Engineer: An aspartate on a helix stands out at this site, with another acid one turn away and hydrophobic side chains alongside. The target is a UDP-glucose/GDP-mannose dehydrogenase N-terminal domain-containing protein from Opisthokonta, and the binder is a nanobody.

Target sequence: MVTKICGIGAGYVGGSTLSVIAKYCPEIQVTIVDISQKLIDQWNSDVLPIYEPGLDEIVHKVRGKNLFFSTDVDNAIDQAEVIFISVDTPTKKYGMGQVSI

Starting nanobody: QVQLVESGGGLVRTGGSLRLSCAASGSNSSLLVTKWYRQAPGLQREWIATILIGGRKKYASSVEGRFTGSRENEETVYLYLNNLEPEDTAVYYCEVRFIYSPERYWGQGTQVTVSS

The predicted pose of the binder on its target:
Amino acid sequence: MVTKICGIGAGYVGGSTLSVIAKYCPEIQVTIVDISQKLIDQWNSDVLPIYEPGLDEIVHKVRGKNLFFSTDVDNAIDQAEVIFISVDTPTKKYGMGQVSI
Amino acid sequence: QVQLVESGGGLVRTGGSLRLSCAASGSNSSLLVTKWYRQAPGLQREWIATILIGGRKKYASSVEGRFTGSRENEETVYLYLNNLEPEDTAVYYCEVRFIYSPERYWGQGTQVTVSS
């Protein structure tokens, strides 16, 4: 049974999709990481870096419980059983994906 | 088995440029995280850059604006060193983690020497 997952990339897709997983799977610890401290600070603030209907309520409900936003990429990878890669590129987009540890 | 090789070091005059390469072979996986470090004689190893899959990059303040990382393909990352100064003289190392083999791998390093 998966209990710890890590999302690489705190952009629109990673932030919204994995927050929904944290809401519906309270037994799973979800850590979303990015190397941008500004972006992580925004996810940890009262005003999220993106808008999606219902997302504010989800994040504020589960953030600090089983949803975490961090810049410590290595620690999150070390602890995760599953890694999601959610990043945008000009030529290739990595959406939701499963990487086994 | 995985082999990780840094290359591209050498001797260059102040103000010169070099391109370092961090290349993996024997892996059936893409680079997830690539970090560059350097170690000058008598000093502690210093983190200088991180390049994530997808192209997101972060640099130490000591090199920001002069050094640029770029992901060439799924197995190779470059570090462009510009406007080099004697204080940049060091052995440069890359540390990588792969998508399907996320433990840390280190190369043996490549020497950069910047002369006055």

Analyst: That aspartate is the target's Asp74, and its neighbor is Asp78, with numbering sequential along each chain. Every structure and binding effect discussed here is computed, and none is measured. Each round mutates the template, the best nanobody so far.

Engineer: What does Arg104Asn do in CDR3?

Analyst: It is predicted to be deleterious. Arg104 forms salt bridges with target Asp74 and Asp78, which a short, neutral asparagine cannot reproduce. The variant has no reliable pose, and the template stays.

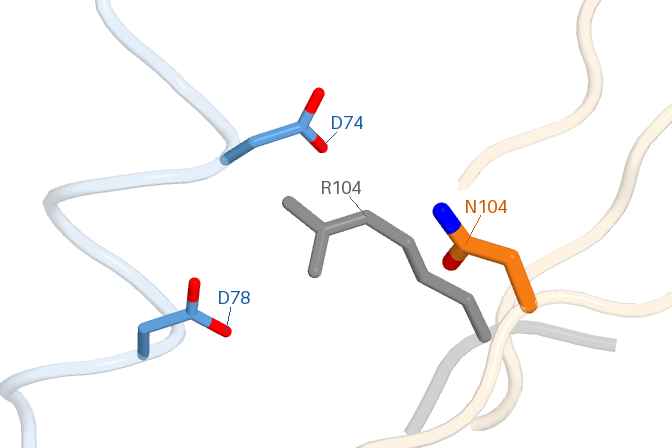
Arg104Asn near target Asp74 and Asp78, with the old side chain gray, the new one orange and target residues blue. Here and below, any dashes link polar atoms that lie close in one sampled model; the description keeps to bonds found in a majority of the models.

Engineer: And Leu52Ile in CDR2?

Analyst: Predicted binding is much weaker, so leucine stays. Leu52 rests against target Ile35, while the variant finds no dependable pose. Isoleucine is equally hydrophobic but branches closer to the backbone, suggesting that shape matters.

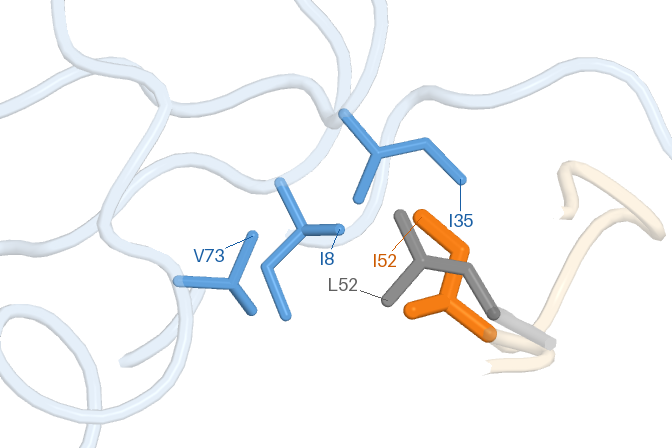
Leu52Ile with target Ile8, Ile35 and Val73.

Engineer: What about Leu52Phe?

Analyst: It also comes out far behind in the prediction and is dropped. Its placement is uncertain, but a rigid ring may not fit where leucine meets target Ile35.

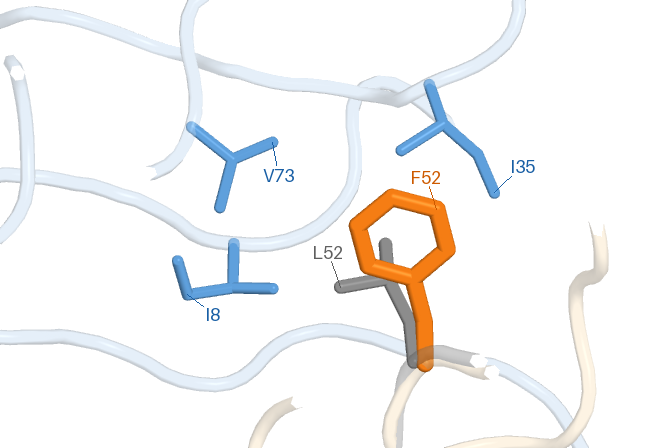
Leu52Phe, overlaid on the template's pose, with target Ile8, Ile35 and Val73.

Engineer: Next door, how does Ile53Tyr fare?

Analyst: It is a poorer predicted binder, so isoleucine remains. Ile53 sits against target Ile85 and Tyr94. Tyrosine yields no trustworthy pose and may suit that hydrophobic surface less well than a compact, branched side chain.

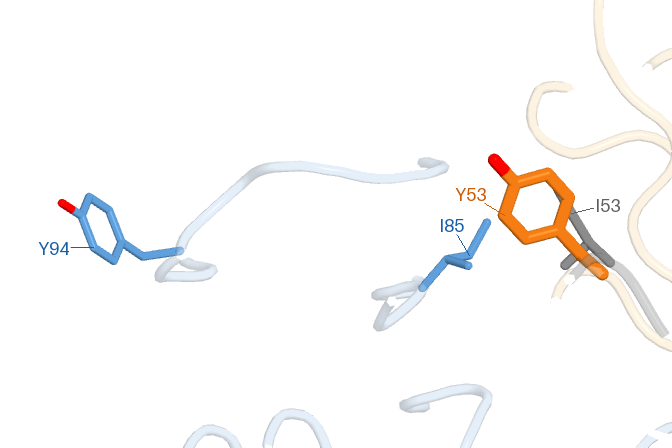
Ile53Tyr with target Ile85 and Tyr94.

Engineer: Back in CDR3, what about Arg104Asp?

Analyst: The modelled interaction gets much weaker, and the template stands. No convincing pose emerges. Beyond giving up the salt bridges, aspartate would bring negative charge toward target Asp74 and Asp78, plausibly explaining why it does worse than asparagine.

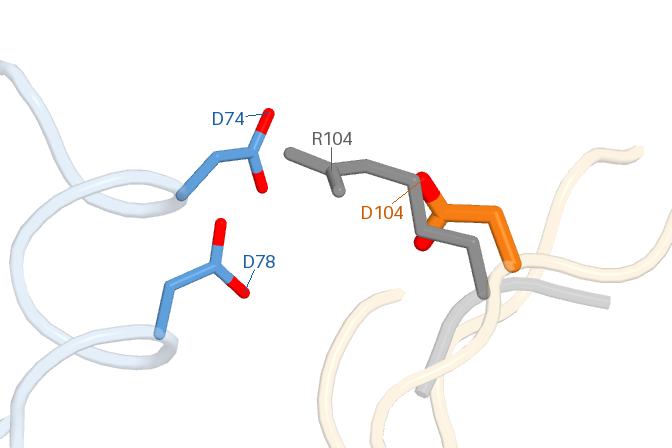
Arg104Asp with target Asp74 and Asp78.

Engineer: What happens with Phe98Leu in the same loop?

Analyst: It is predicted to be beneficial and joins the template. Neither side chain holds a steady target contact, so the effect is probably indirect. The binder's Thr50, Leu52 and Arg97 gain packing against target Ile35, Ile8 and Asp74, respectively. Meanwhile, Ile53 leaves target Tyr94, and Arg97 loses its hydrogen bond to the Asp74 backbone.

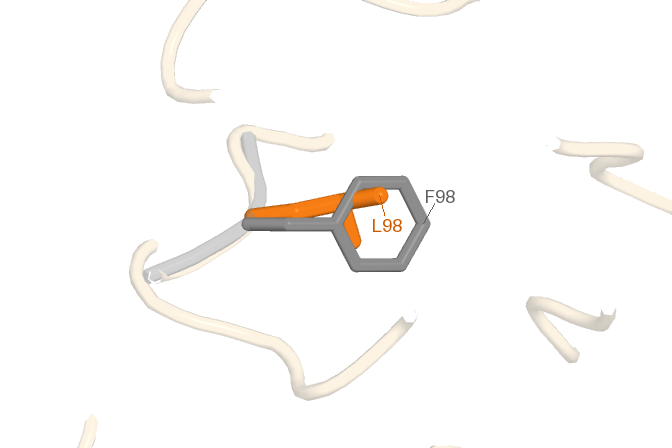
Phe98Leu, with no target residue close enough to draw.

Engineer: And Arg97Lys beside it?

Analyst: Predicted binding is weaker, so arginine stays. Lysine still meets target Ile77 but loses the salt bridges to Asp74 and Asp78, and the new packing by binder Thr50 and Leu52 disappears. Charge alone seems insufficient; arginine's broad guanidinium group probably spans the acids better.

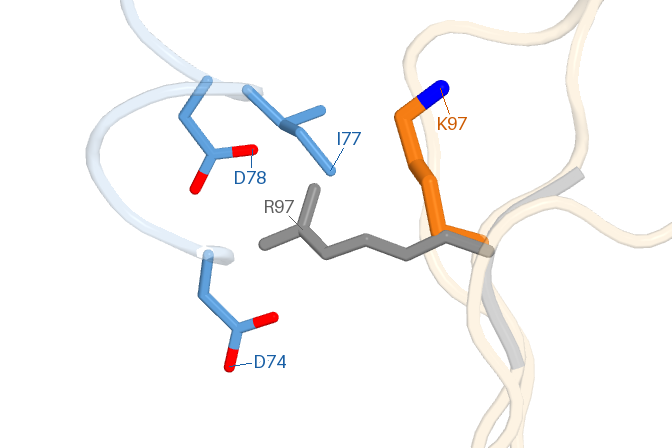
Arg97Lys with target Asp74, Ile77 and Asp78.

Engineer: How does Ile53Trp do in CDR2?

Analyst: It comes out behind in the prediction and is set aside. Isoleucine now lies against target Ile85 and Val87; tryptophan keeps these and adds Ser86. The contacts don't explain the loss, though the bulky ring may fit awkwardly.

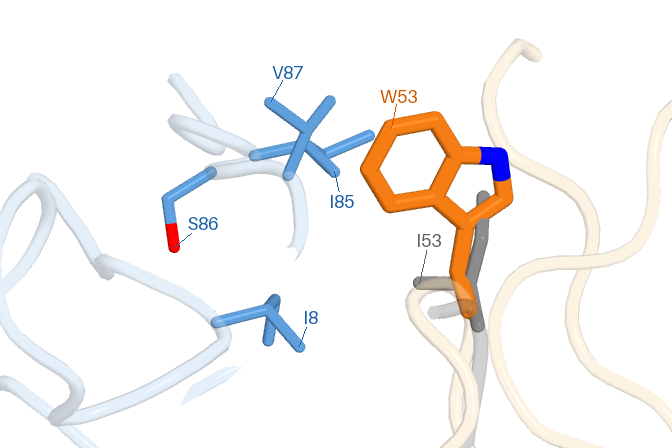
Ile53Trp with target Ile8, Ile85, Ser86 and Val87.

Engineer: What about Tyr100Pro in CDR3?

Analyst: The modelled interaction gets stronger, and proline is carried forward. Tyrosine has no lasting target contact, and proline only grazes target Val99, but the binder's Pro102 gains packing on target Ile77. Proline restricts the backbone, so it may hold the loop in a useful shape.

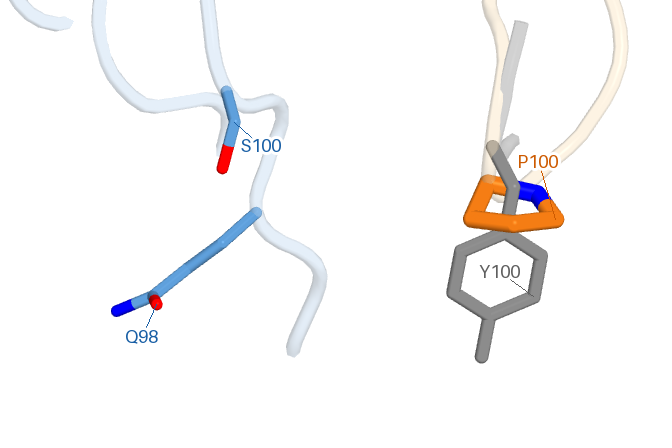
Tyr100Pro with target Gln98 and Ser100.

Engineer: And Pro102Gly, further along?

Analyst: That is predicted to be deleterious, so Pro102 remains. Its ring lies against target Ile77 and Ile83, whereas glycine only brushes Ile77. Lost hydrophobic surface and a looser loop could both contribute.

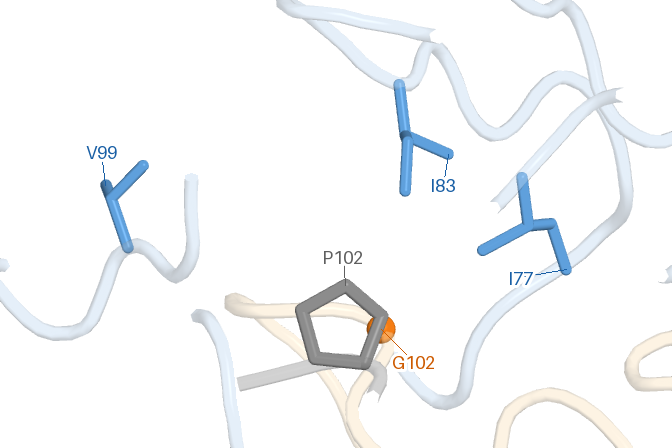
Pro102Gly with target Ile77, Ile83 and Val99.

Engineer: What does Lys57Thr do in CDR2?

Analyst: It gives a better predicted binder and becomes the template. Either residue makes only glancing contact with target Ile35, but the binder's neighboring Lys58 now packs there. Threonine favors an extended backbone and may help position that neighbor.

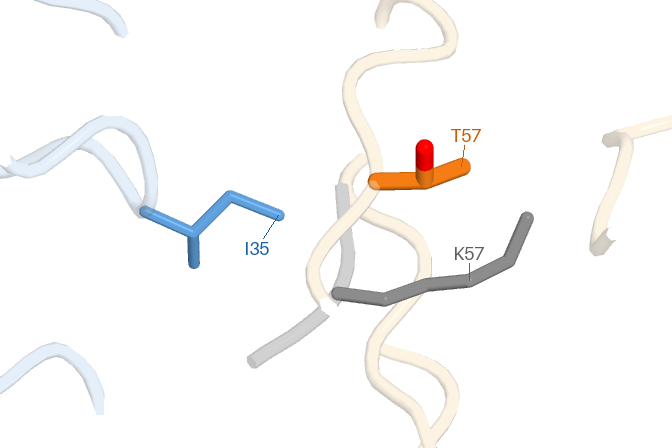
Lys57Thr with target Ile35.

Engineer: How about Ile53Leu?

Analyst: Predicted binding is weaker, and the mutation is dropped. Leucine keeps target Val87 but trades Ile85 for the more polar Thr89. The residues are the same size, so isoleucine's branching probably fits this surface better.

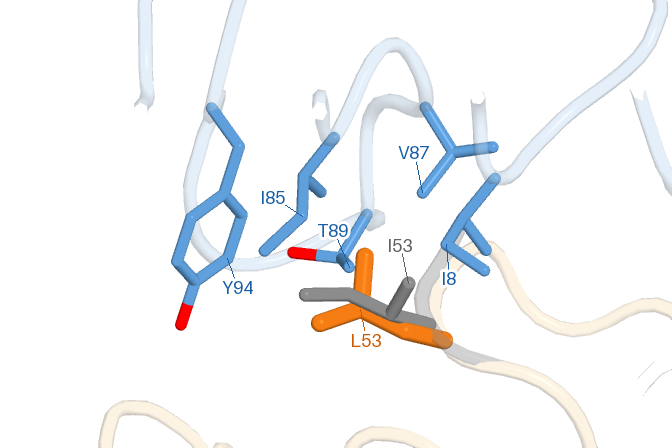
Ile53Leu with target Ile8, Ile85, Val87, Thr89 and Tyr94.

Engineer: In CDR1, what does Val33Leu do?

Analyst: It comes out ahead in the prediction and enters the template. Valine only skims target Val73 and Ile77, while leucine packs against Val73, presumably through its longer reach. The binder's framework Glu74 also gains a hydrogen bond to target Thr91, although binder Leu32 and Lys58 lose packing on target Ile85 and Ile35, respectively.

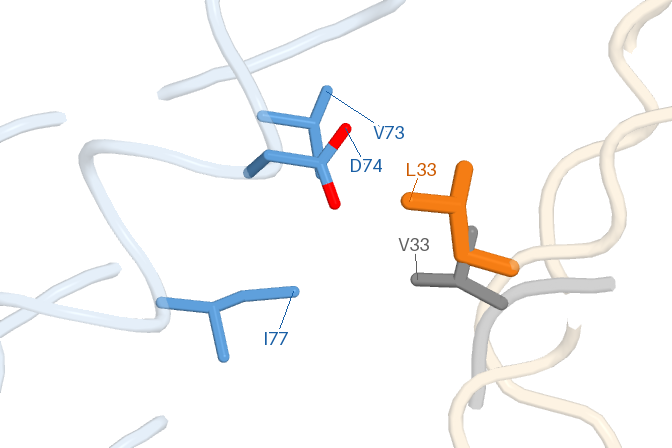
Val33Leu with target Val73, Asp74 and Ile77.

Engineer: How does Pro102Gly fare on this template?

Analyst: Again the modelled interaction gets weaker, so proline stays. Packing on target Ile77 and Ile83 shrinks to a light touch on Ile77. Binder Leu32 regains target Ile85, but binder Glu74 loses its hydrogen bonds to target Thr89 and Thr91 and its packing on Lys92.

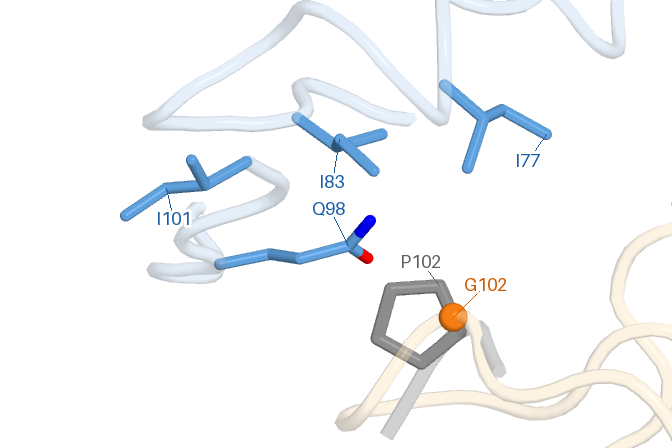
Pro102Gly with target Ile77, Ile83, Gln98 and Ile101.

Engineer: And Leu32Met in CDR1?

Analyst: It is a far poorer predicted binder and is discarded. Leucine nestles against target Ile8 and Ile77; methionine keeps no steady contact, and the pose shifts. Binder Lys58 and Ile99 gain packing, but Leu33, Thr50 and Leu52 lose some. Branched leucine may anchor the nanobody in a way flexible methionine cannot.

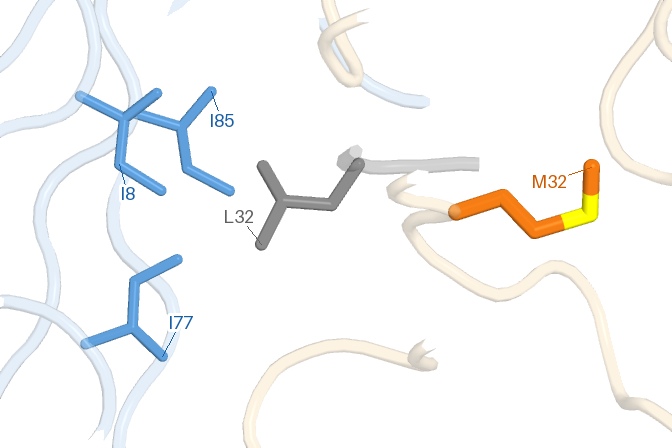
Leu32Met with target Ile8, Ile77 and Ile85.

Engineer: What about Arg97Gln in CDR3?

Analyst: It is predicted to be strongly deleterious, with no reliable pose, so arginine remains. Neutral glutamine cannot form salt bridges with target Asp74 and Asp78. Together with the lysine result, this suggests that both charge and geometry count.

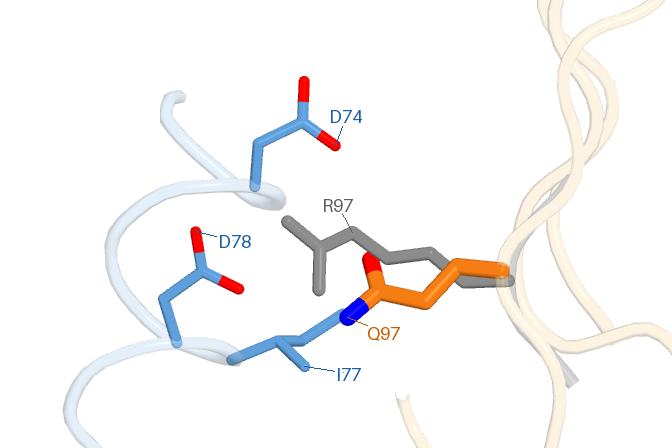
Arg97Gln with target Asp74, Ile77 and Asp78.

Engineer: What does Leu33Arg do in CDR1?

Analyst: Predicted binding is much weaker, and leucine is retained. The variant settles into no clear pose. Target Asp74 is nearby, but Leu33 rests on Val73, a hydrophobic partner that probably suits a charged group poorly.

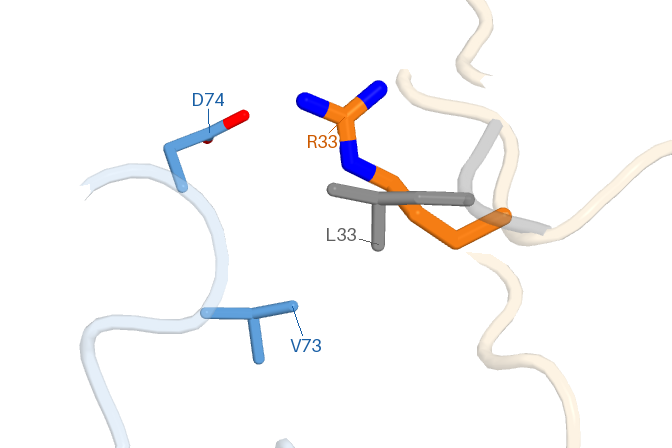
Leu33Arg, overlaid on the template's pose, with target Val73 and Asp74.

Engineer: And Ile53Leu on the current template?

Analyst: It comes out behind in the prediction again and is not kept. Isoleucine now reaches target Ile85, Val87, Thr89 and Tyr94, while leucine holds only Val87. Binder Leu32 regains target Ile85, but Leu52 loses target Asp34, and binder Glu74 loses its hydrogen bond to target Thr89 and its packing on Lys92. Branching again seems to matter.

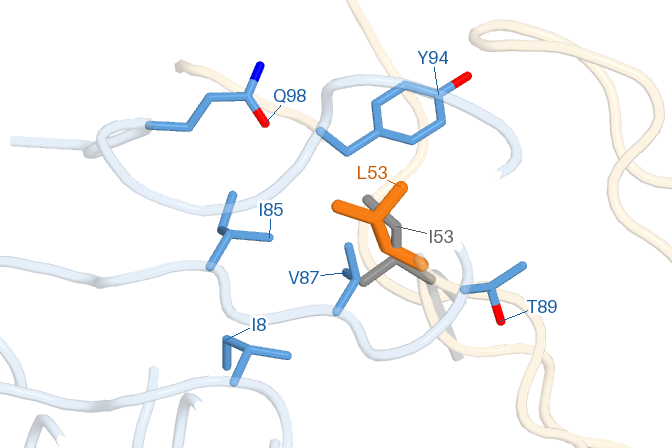
Ile53Leu with target Ile8, Ile85, Val87, Thr89, Tyr94 and Gln98.

Engineer: Which design is best overall?

Analyst: The one carrying Val33Leu, Lys57Thr, Phe98Leu and Tyr100Pro. It is a far better predicted binder than the start, with a confidently modelled interface.

Final nanobody: QVQLVESGGGLVRTGGSLRLSCAASGSNSSLLLTKWYRQAPGLQREWIATILIGGRTKYASSVEGRFTGSRENEETVYLYLNNLEPEDTAVYYCEVRLIPSPERYWGQGTQVTVSS

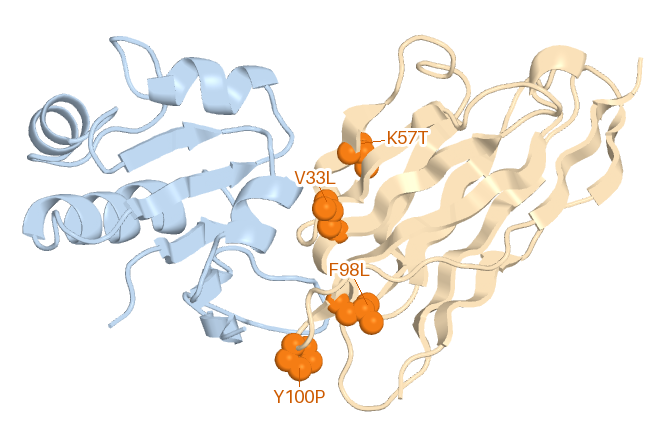
The final complex, with the target pale blue, the binder pale orange and side chains that differ from the start as orange spheres.

Engineer: So what does this target want from a binder?

Analyst: The predictions favor arginines at binder positions 97 and 104, facing target Asp74 and Asp78. On the hydrophobic surface, they favor closely fitting aliphatic side chains: binder Leu32 on target Ile8 and Ile77, Leu33 on Val73, Leu52 on Ile8 and Ile35, Ile53 on Ile85 and Val87, and Pro102 on Ile77 and Ile83. Binder Thr57, Leu98 and Pro100 seem to help indirectly.

The model also has salt bridges from binder Lys35 to target Asp74 and from binder Arg56 to target Asp34, plus hydrogen bonds from binder Ser30 and Glu74 to the target loop spanning Thr89 to Tyr94, though no round mutates those positions.

In the binder, the predictions argue against neutral or acidic replacements for the CDR3 arginines, aromatic rings at 52 or 53, arginine at 33 and glycine at 102. Even conservative swaps are disfavored at 32, 52, 53 and 97, where side-chain shape appears to count as well as chemistry.